User: The target is large ribosomal subunit protein bL21.

Target sequence: MSYAVIVTGGKQYKVAPGEYLKIEKLEIATGESVTFDRVLLVANGDDVNIGAPVVAGATVVAEVISQGRHDKVRIIKFRRRKHHMKRMGHRQWYTEIKITGIQA

Starting minibinder sequence: SEARRARDQRALARMFALFRRMLRDPNVTARQVRRAARRFKRLIATAAISEEDRAAYRFILGVLVEMLAKRVARQERERARGGGPPHQ

Predicted structure:
């Protein structure tokens, strides 16, 4: 059982081969491959390689499945001190990927 | 300062090394894991690193603690099971 932790778009993801997940938007076309080279951890069963902070030479490869937008996100406002821009209707873009492999 | 950043990076590397050693240790205890996690959490909170790196290290610490907790539980199950007799 293999998995890795990657960093992309300022966020961290624990990923395994064959897994689908939505990540921060990437400007890569549907059907294209993407390689993640900022890998913080690779696990193969009980054999765990932890980066300091990055695991040198480790990569995770994925295929872009789709591009989309999340539903509206609610943002907490400051109410006590002053009137801020209140509800900022905000739909964040995402890229859905399928993890195809972990190269360690 | 640059010196502080360098010191904190070395301290973070040492904490990662400690967790690597614990993952290979067949006798790691829940107490050891809790103690190490507290040290690492404090270091992550106070280190001279970017907020992006701080978030990444917090995430990794969570993954490492979960892995070690599962290992400790497995070790305890195996110890308990190994003392029982088979079918009569």
């Amino acid at each position: 059982m293999s998995y890795a932790v990657i960093v992309t778009g300022g966020k961290q993801y624990k990923v395994a081969p064959g897994e689908y997940l939505k990540i921060e938007k990437l400007e890569i076309a549907t059907g294209e491959s993407v390689t993640f080279d900022r890998v913080l951890l690779v696990a193969n069963g009980d054999d765990v390689n932890i980066g300091a902070p990055v695991v040198a030479g480790a990569t995770v490869v994925a295929e872009v499945i789709s591009q989309g937008r999340h539903d509206k996100v609610r943002i907490i406002k400051f109410r006590r001190r002053k009137h801020h821009m209140k509800r900022m209707g905000h739909r964040q873009w995402y890229t859905e990927i399928k993890i195809t492999g972990i190269q360690a | 300062s640059e010196a502080r950043r360098a010191r904190d990076q070395r301290a973070l590397a040492r904490m990662f090394a400690l967790f690597r050693r614990m993952l290979r240790d067949p006798n790691v205890t829940a107490r050891q894991v809790r103690r190490a996690a507290r040290r690492f959490k404090r270091l992550i909170a106070t280190a001279a690193i970017s907020e992006e790196d701080r978030a990444a290290y917090r995430f990794i610490l969570g993954v490492l603690v979960e892995m070690l907790a599962k290992r400790v539980a497995r070790q305890e199950r195996e110890r308990a099971r190994g003392g029982g007799p088979p079918h009569q």

Model: All structures and binding effects here are computed predictions that only experiments could confirm.

User: What does L23A in the binder do?

Model: It is predicted to bind better and becomes the best design so far. Alanine in helix 1 keeps leucine's contact with target V48, and binder V63 gains one with target V5. A smaller side chain may let the helices settle closer.

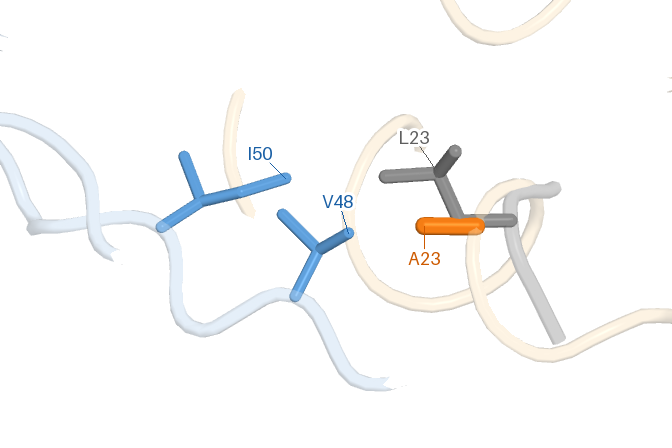
L23A is shown near target V48 and I50, with the old side chain gray, the new one orange and target residues blue. Each close-up shows one of several predicted models, with close polar atoms joined by dashes; only those that persist from model to model count as bonds in the text.

User: With A23 kept, what about R74Y?

Model: Predicted binding is essentially unchanged, so R74 stays. Tyrosine gives up a salt bridge from helix 3 to target D46, suggesting that this pairing is dispensable.

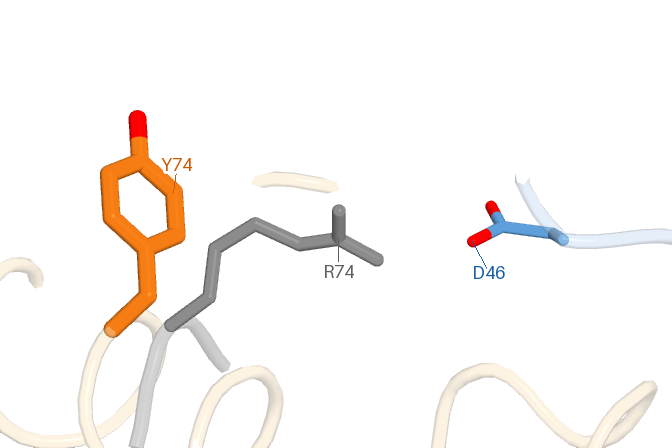
R74Y is shown with target D46.

User: And R24K+L64W?

Model: Predicted affinity falls sharply. In helix 1, lysine loses arginine's salt bridge to target D47. In helix 3, leucine touches target L41 and I50, but tryptophan keeps only I50. The binder shifts, and its F59 leaves target Y13 and K14. Tryptophan may be too bulky, though either substitution could contribute.

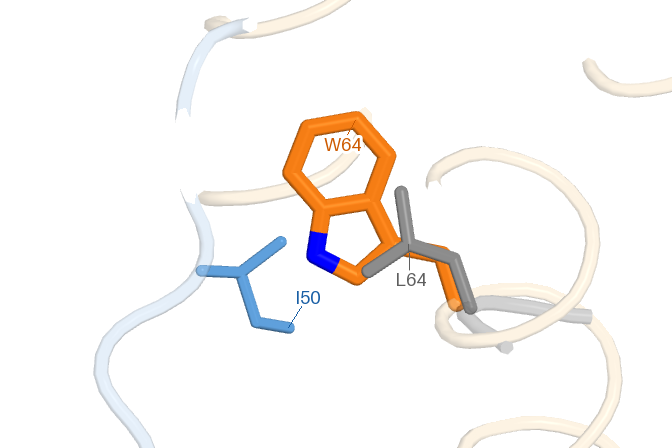
L64W appears beside target I50, with the old binder laid onto the new pose.

User: How does E52I fare?

Model: The predicted effect is neutral, and E52 stays. This helix 3 glutamate only grazes target G10 and Q12, and isoleucine merely brushes Q12.

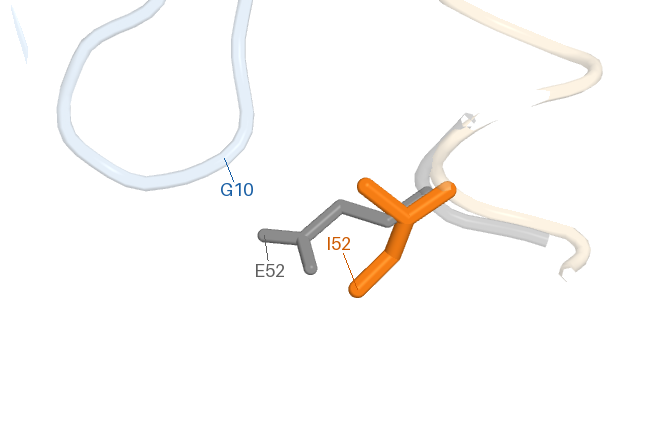
E52I is shown near target G10.

User: What about R24E+D53N+F59N?

Model: It is predicted to bind far worse, with no reliable placement on the target. The original binder residues form salt bridges to target D47 and R38 and, through F59 in helix 3, cover target V5, Q12, Y13 and K14. Losing both charge pairing and aromatic packing is a plausible cause.

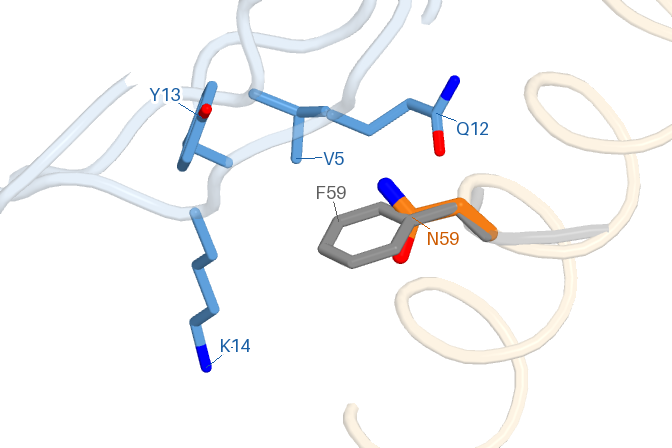
F59N is overlaid on the earlier pose, beside target V5, Q12, Y13 and K14.

User: What happens with R24Y+F59L?

Model: Predicted binding is greatly reduced, and the binding position becomes uncertain. Tyrosine lacks the charge to pair with target D47, while leucine may cover the target's strands less well than a flat ring. Their effects cannot be separated.

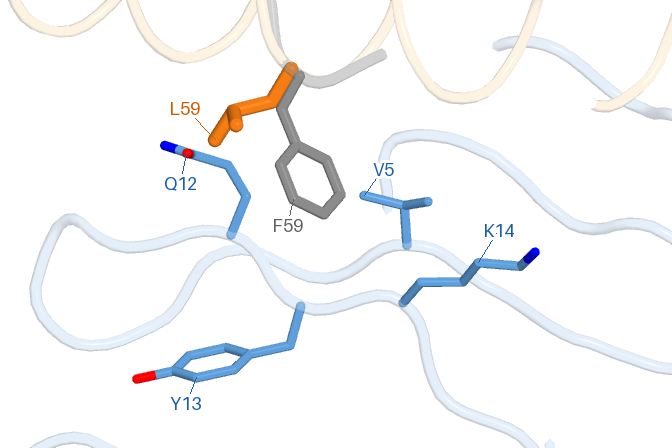
F59L is overlaid on the earlier pose, with target V5, Q12, Y13 and K14.

User: And R24Q+I60S?

Model: Predicted affinity falls. Glutamine only skims target D47, losing the salt bridge. Binder I60 in helix 3 rests against target V5, L40 and L41, whereas serine hardly reaches the leucines. A small polar group probably suits this hydrophobic patch poorly, though both changes may matter.

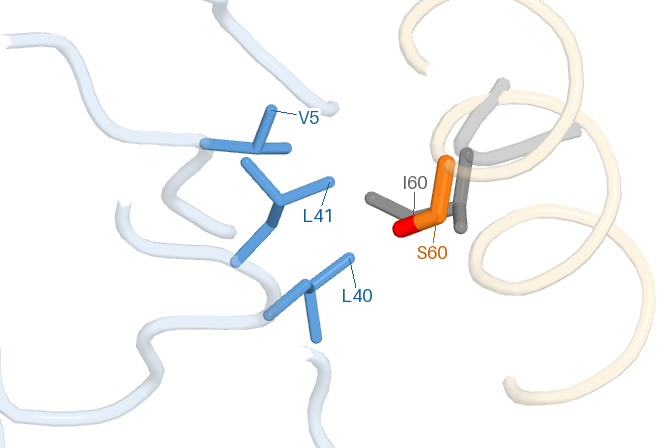
I60S is shown with target V5, L40 and L41.

User: What does F19W+A56H+F59D do?

Model: The predicted effect is strongly negative, and no dependable pose emerges. Beforehand, binder F19 in helix 1 grazes target I50, and binder A56 in helix 3 touches target Q12. Both grow, while a charge replaces the binder's F59 ring, so crowding and lost hydrophobic packing are possible explanations.

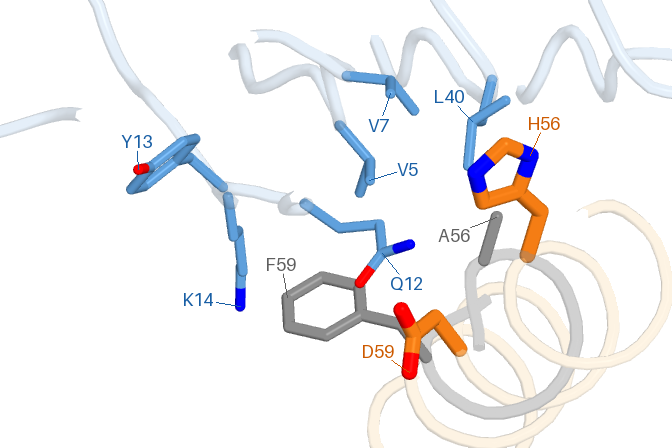
F59D+A56H is shown among target V5, V7, Q12, Y13, K14 and L40.

User: How about Y57L+R74L?

Model: This variant is predicted to bind worse. Helix 3 loses tyrosine's packing against target P53 and arginine's bridge to target D46. Since losing that bridge alone is neutral, the ring against proline is probably the more important contact.

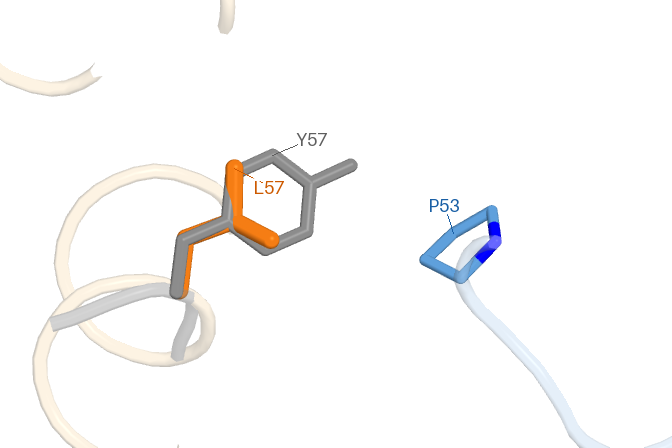
Y57L is shown beside target P53.

User: What if the step is A23M+E52A+L64F?

Model: Predicted affinity falls steeply. Methionine trades alanine's contact with target V48 for glancing ones with G45 and D46, and binder A52 makes no lasting contact. Phenylalanine adds target V48 to leucine's partners, but binder R20 loses its hydrogen bond to target I50, and binder Y57 leaves target P53. Added bulk may disturb the fit.

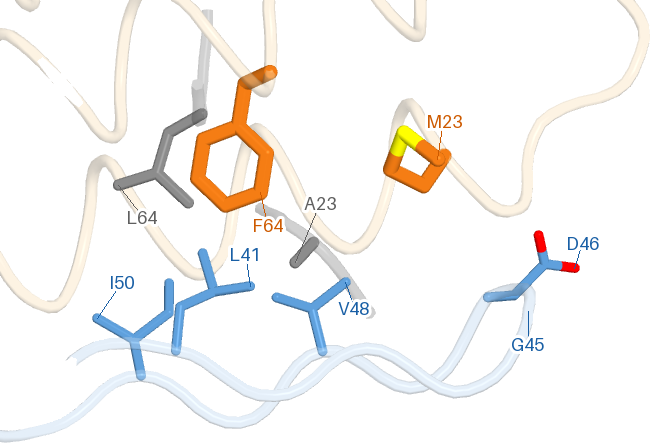
L64F+A23M is shown with target L41, G45, D46, V48 and I50.

User: And E52R?

Model: Predicted binding is about the same, so it is not kept. Arginine only brushes target Q12, and tolerance of a reversed charge suggests a peripheral position.

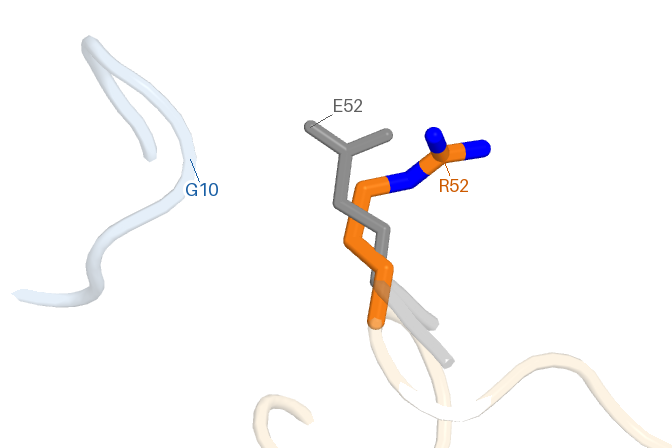
E52R is shown near target G10.

User: What comes of R24H+A56F?

Model: It is predicted to bind much worse and cannot be placed with confidence. Histidine is unlikely to keep the bridge to target D47, and phenylalanine may not fit where alanine meets target Q12.

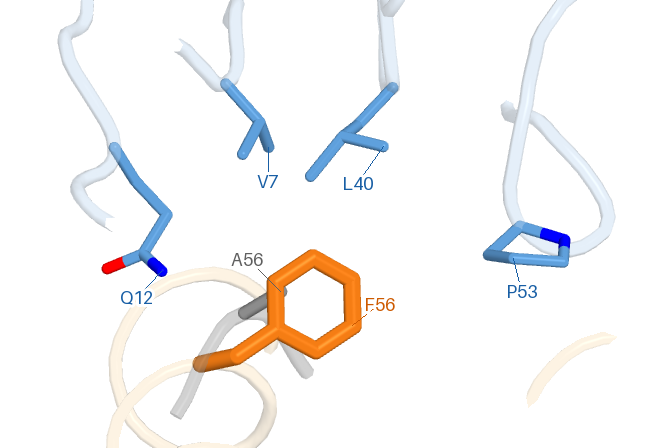
A56F is shown among target V7, Q12, L40 and P53.

User: What about I60F+R74K?

Model: Predicted binding is severely reduced. Lysine preserves the bridge to target D46, which points toward phenylalanine as the cause. The ring keeps target L40 and L41 but exchanges V5 for I50, while binder F16 moves from target I50 to A52, possibly through crowding.

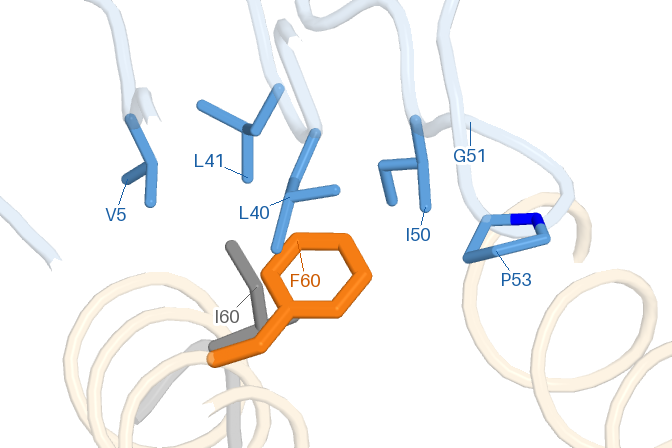
I60F is shown with target V5, L40, L41, I50, G51 and P53.

User: And R20A+V63R?

Model: The predicted effect is very negative. In helix 1, alanine loses arginine's hydrogen bond to the target's I50 backbone and scarcely reaches V48. In helix 3, the new arginine lies against target K14, replacing valine's contact with V5. Lost contacts and neighbouring positive charges could both hurt.

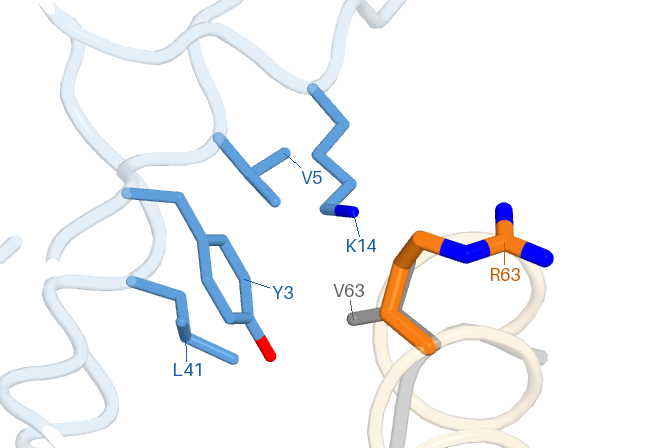
V63R is shown with target Y3, V5, K14 and L41.

User: How does E52Q+E66D+R74F compare?

Model: Predicted binding is roughly unchanged, and the best design so far stands. Helix 3 loses faint contacts with target G10, Q12 and K14 and the bridge to D46, all apparently expendable here.

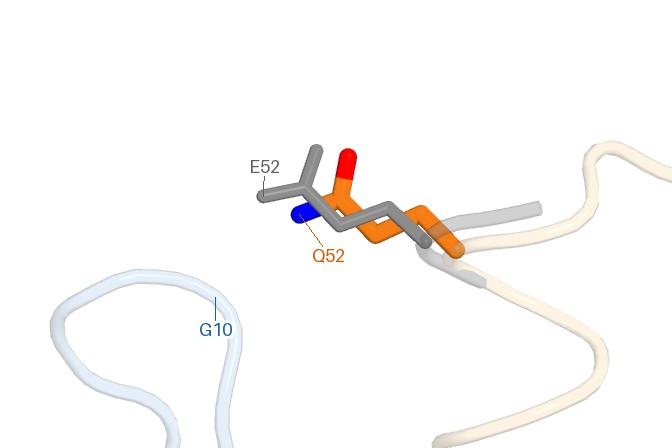
E52Q is shown near target G10.

User: What does F59Y+R71K do?

Model: Predicted affinity rises, making this the best design so far. Tyrosine keeps phenylalanine's packing and adds a hydrogen bond to the target's K14 backbone. Lysine in helix 3 turns a marginal contact with target D46 into a salt bridge. Either gain may outweigh the accompanying loss of binder R20's hydrogen bond.

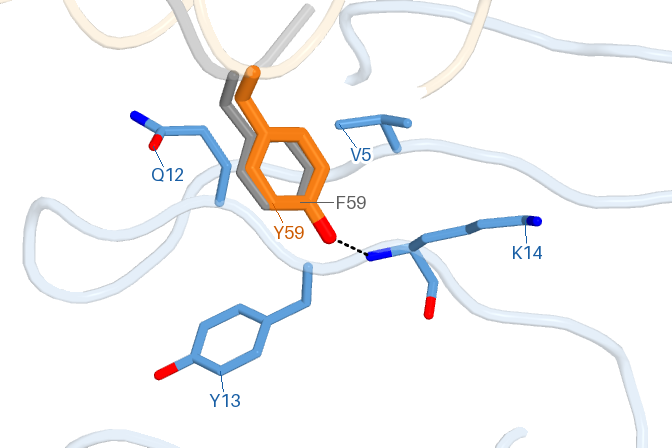
F59Y is shown with target V5, Q12, Y13 and K14.

User: From there, what about A23I?

Model: It is predicted to bind far worse. Isoleucine presses on target D46 and V48, which alanine only grazes, while binder R20 loses target V48 and binder V63 loses target K14. As with leucine, bulk here may hold the binder away.

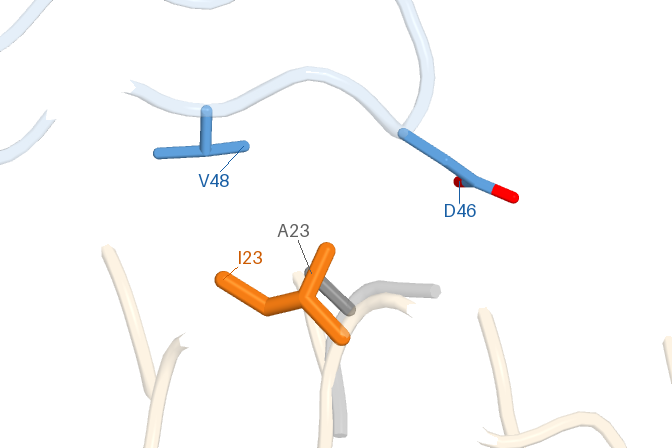
A23I is shown beside target D46 and V48.

User: And F16R+Y59F+I60V?

Model: Predicted binding is improved, and these substitutions are kept. Arginine in helix 1 retains target I50 and adds A52. The restored phenylalanine loses tyrosine's contacts with target K14, and valine keeps only target L40. Elsewhere, binder R20, A23 and D53 gain packing against target I50, V48 and P53, respectively. The overall fit may be closer, but no single substitution can take the credit.

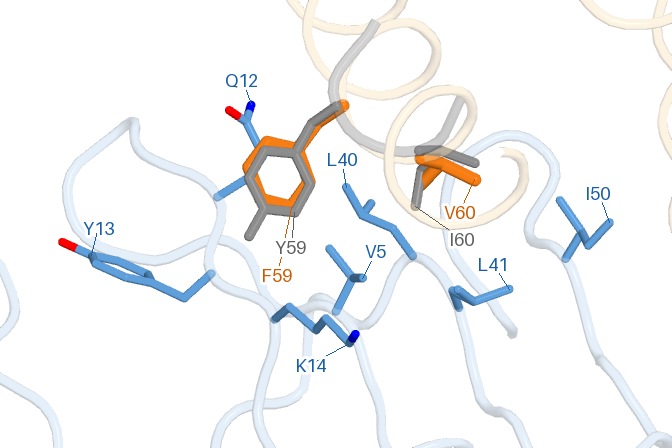
Y59F+I60V is shown with target V5, Q12, Y13, K14, L40, L41 and I50.

User: Which design is best overall, and what does this target want?

Model: The best carries F16R+L23A+I60V+R71K and is predicted to bind far better than the start.

Its sequence is: SEARRARDQRALARMRALFRRMARDPNVTARQVRRAARRFKRLIATAAISEEDRAAYRFVLGVLVEMLAKKVARQERERARGGGPPHQ

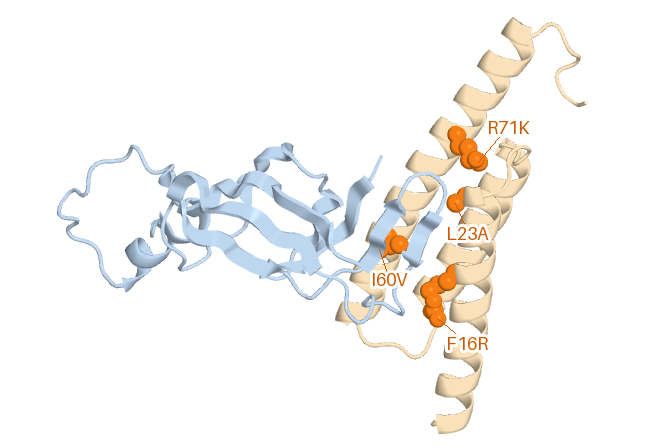
The whole complex shows the target pale blue, the binder pale orange and side chains that differ from the start as orange spheres.

The predictions favor a closely fitting hydrophobic face on helix 3. That means phenylalanine or tyrosine at binder position 59, against target V5, Q12 and Y13, and moderate aliphatic side chains at 60, 63 and 64, over target V5, L40, L41 and I50. They also favor binder Y57 against target P53, and alanine at binder positions 23 and probably 56.

Around this core, binder R16 and R20 lie against target I50, and binder K71 pairs with target D46. Binder R24 seems worth keeping, although it never changes alone. Binder positions 52 and 74 are tolerant, even though E52 pairs with target R38 in the final model.

The predictions disfavor bulk at binder position 23. With less certainty, because the substitutions come in combinations, they also disfavor rings at 56, 60 or 64, losing the ring at 57 or 59, and small polar or charged side chains in the hydrophobic core.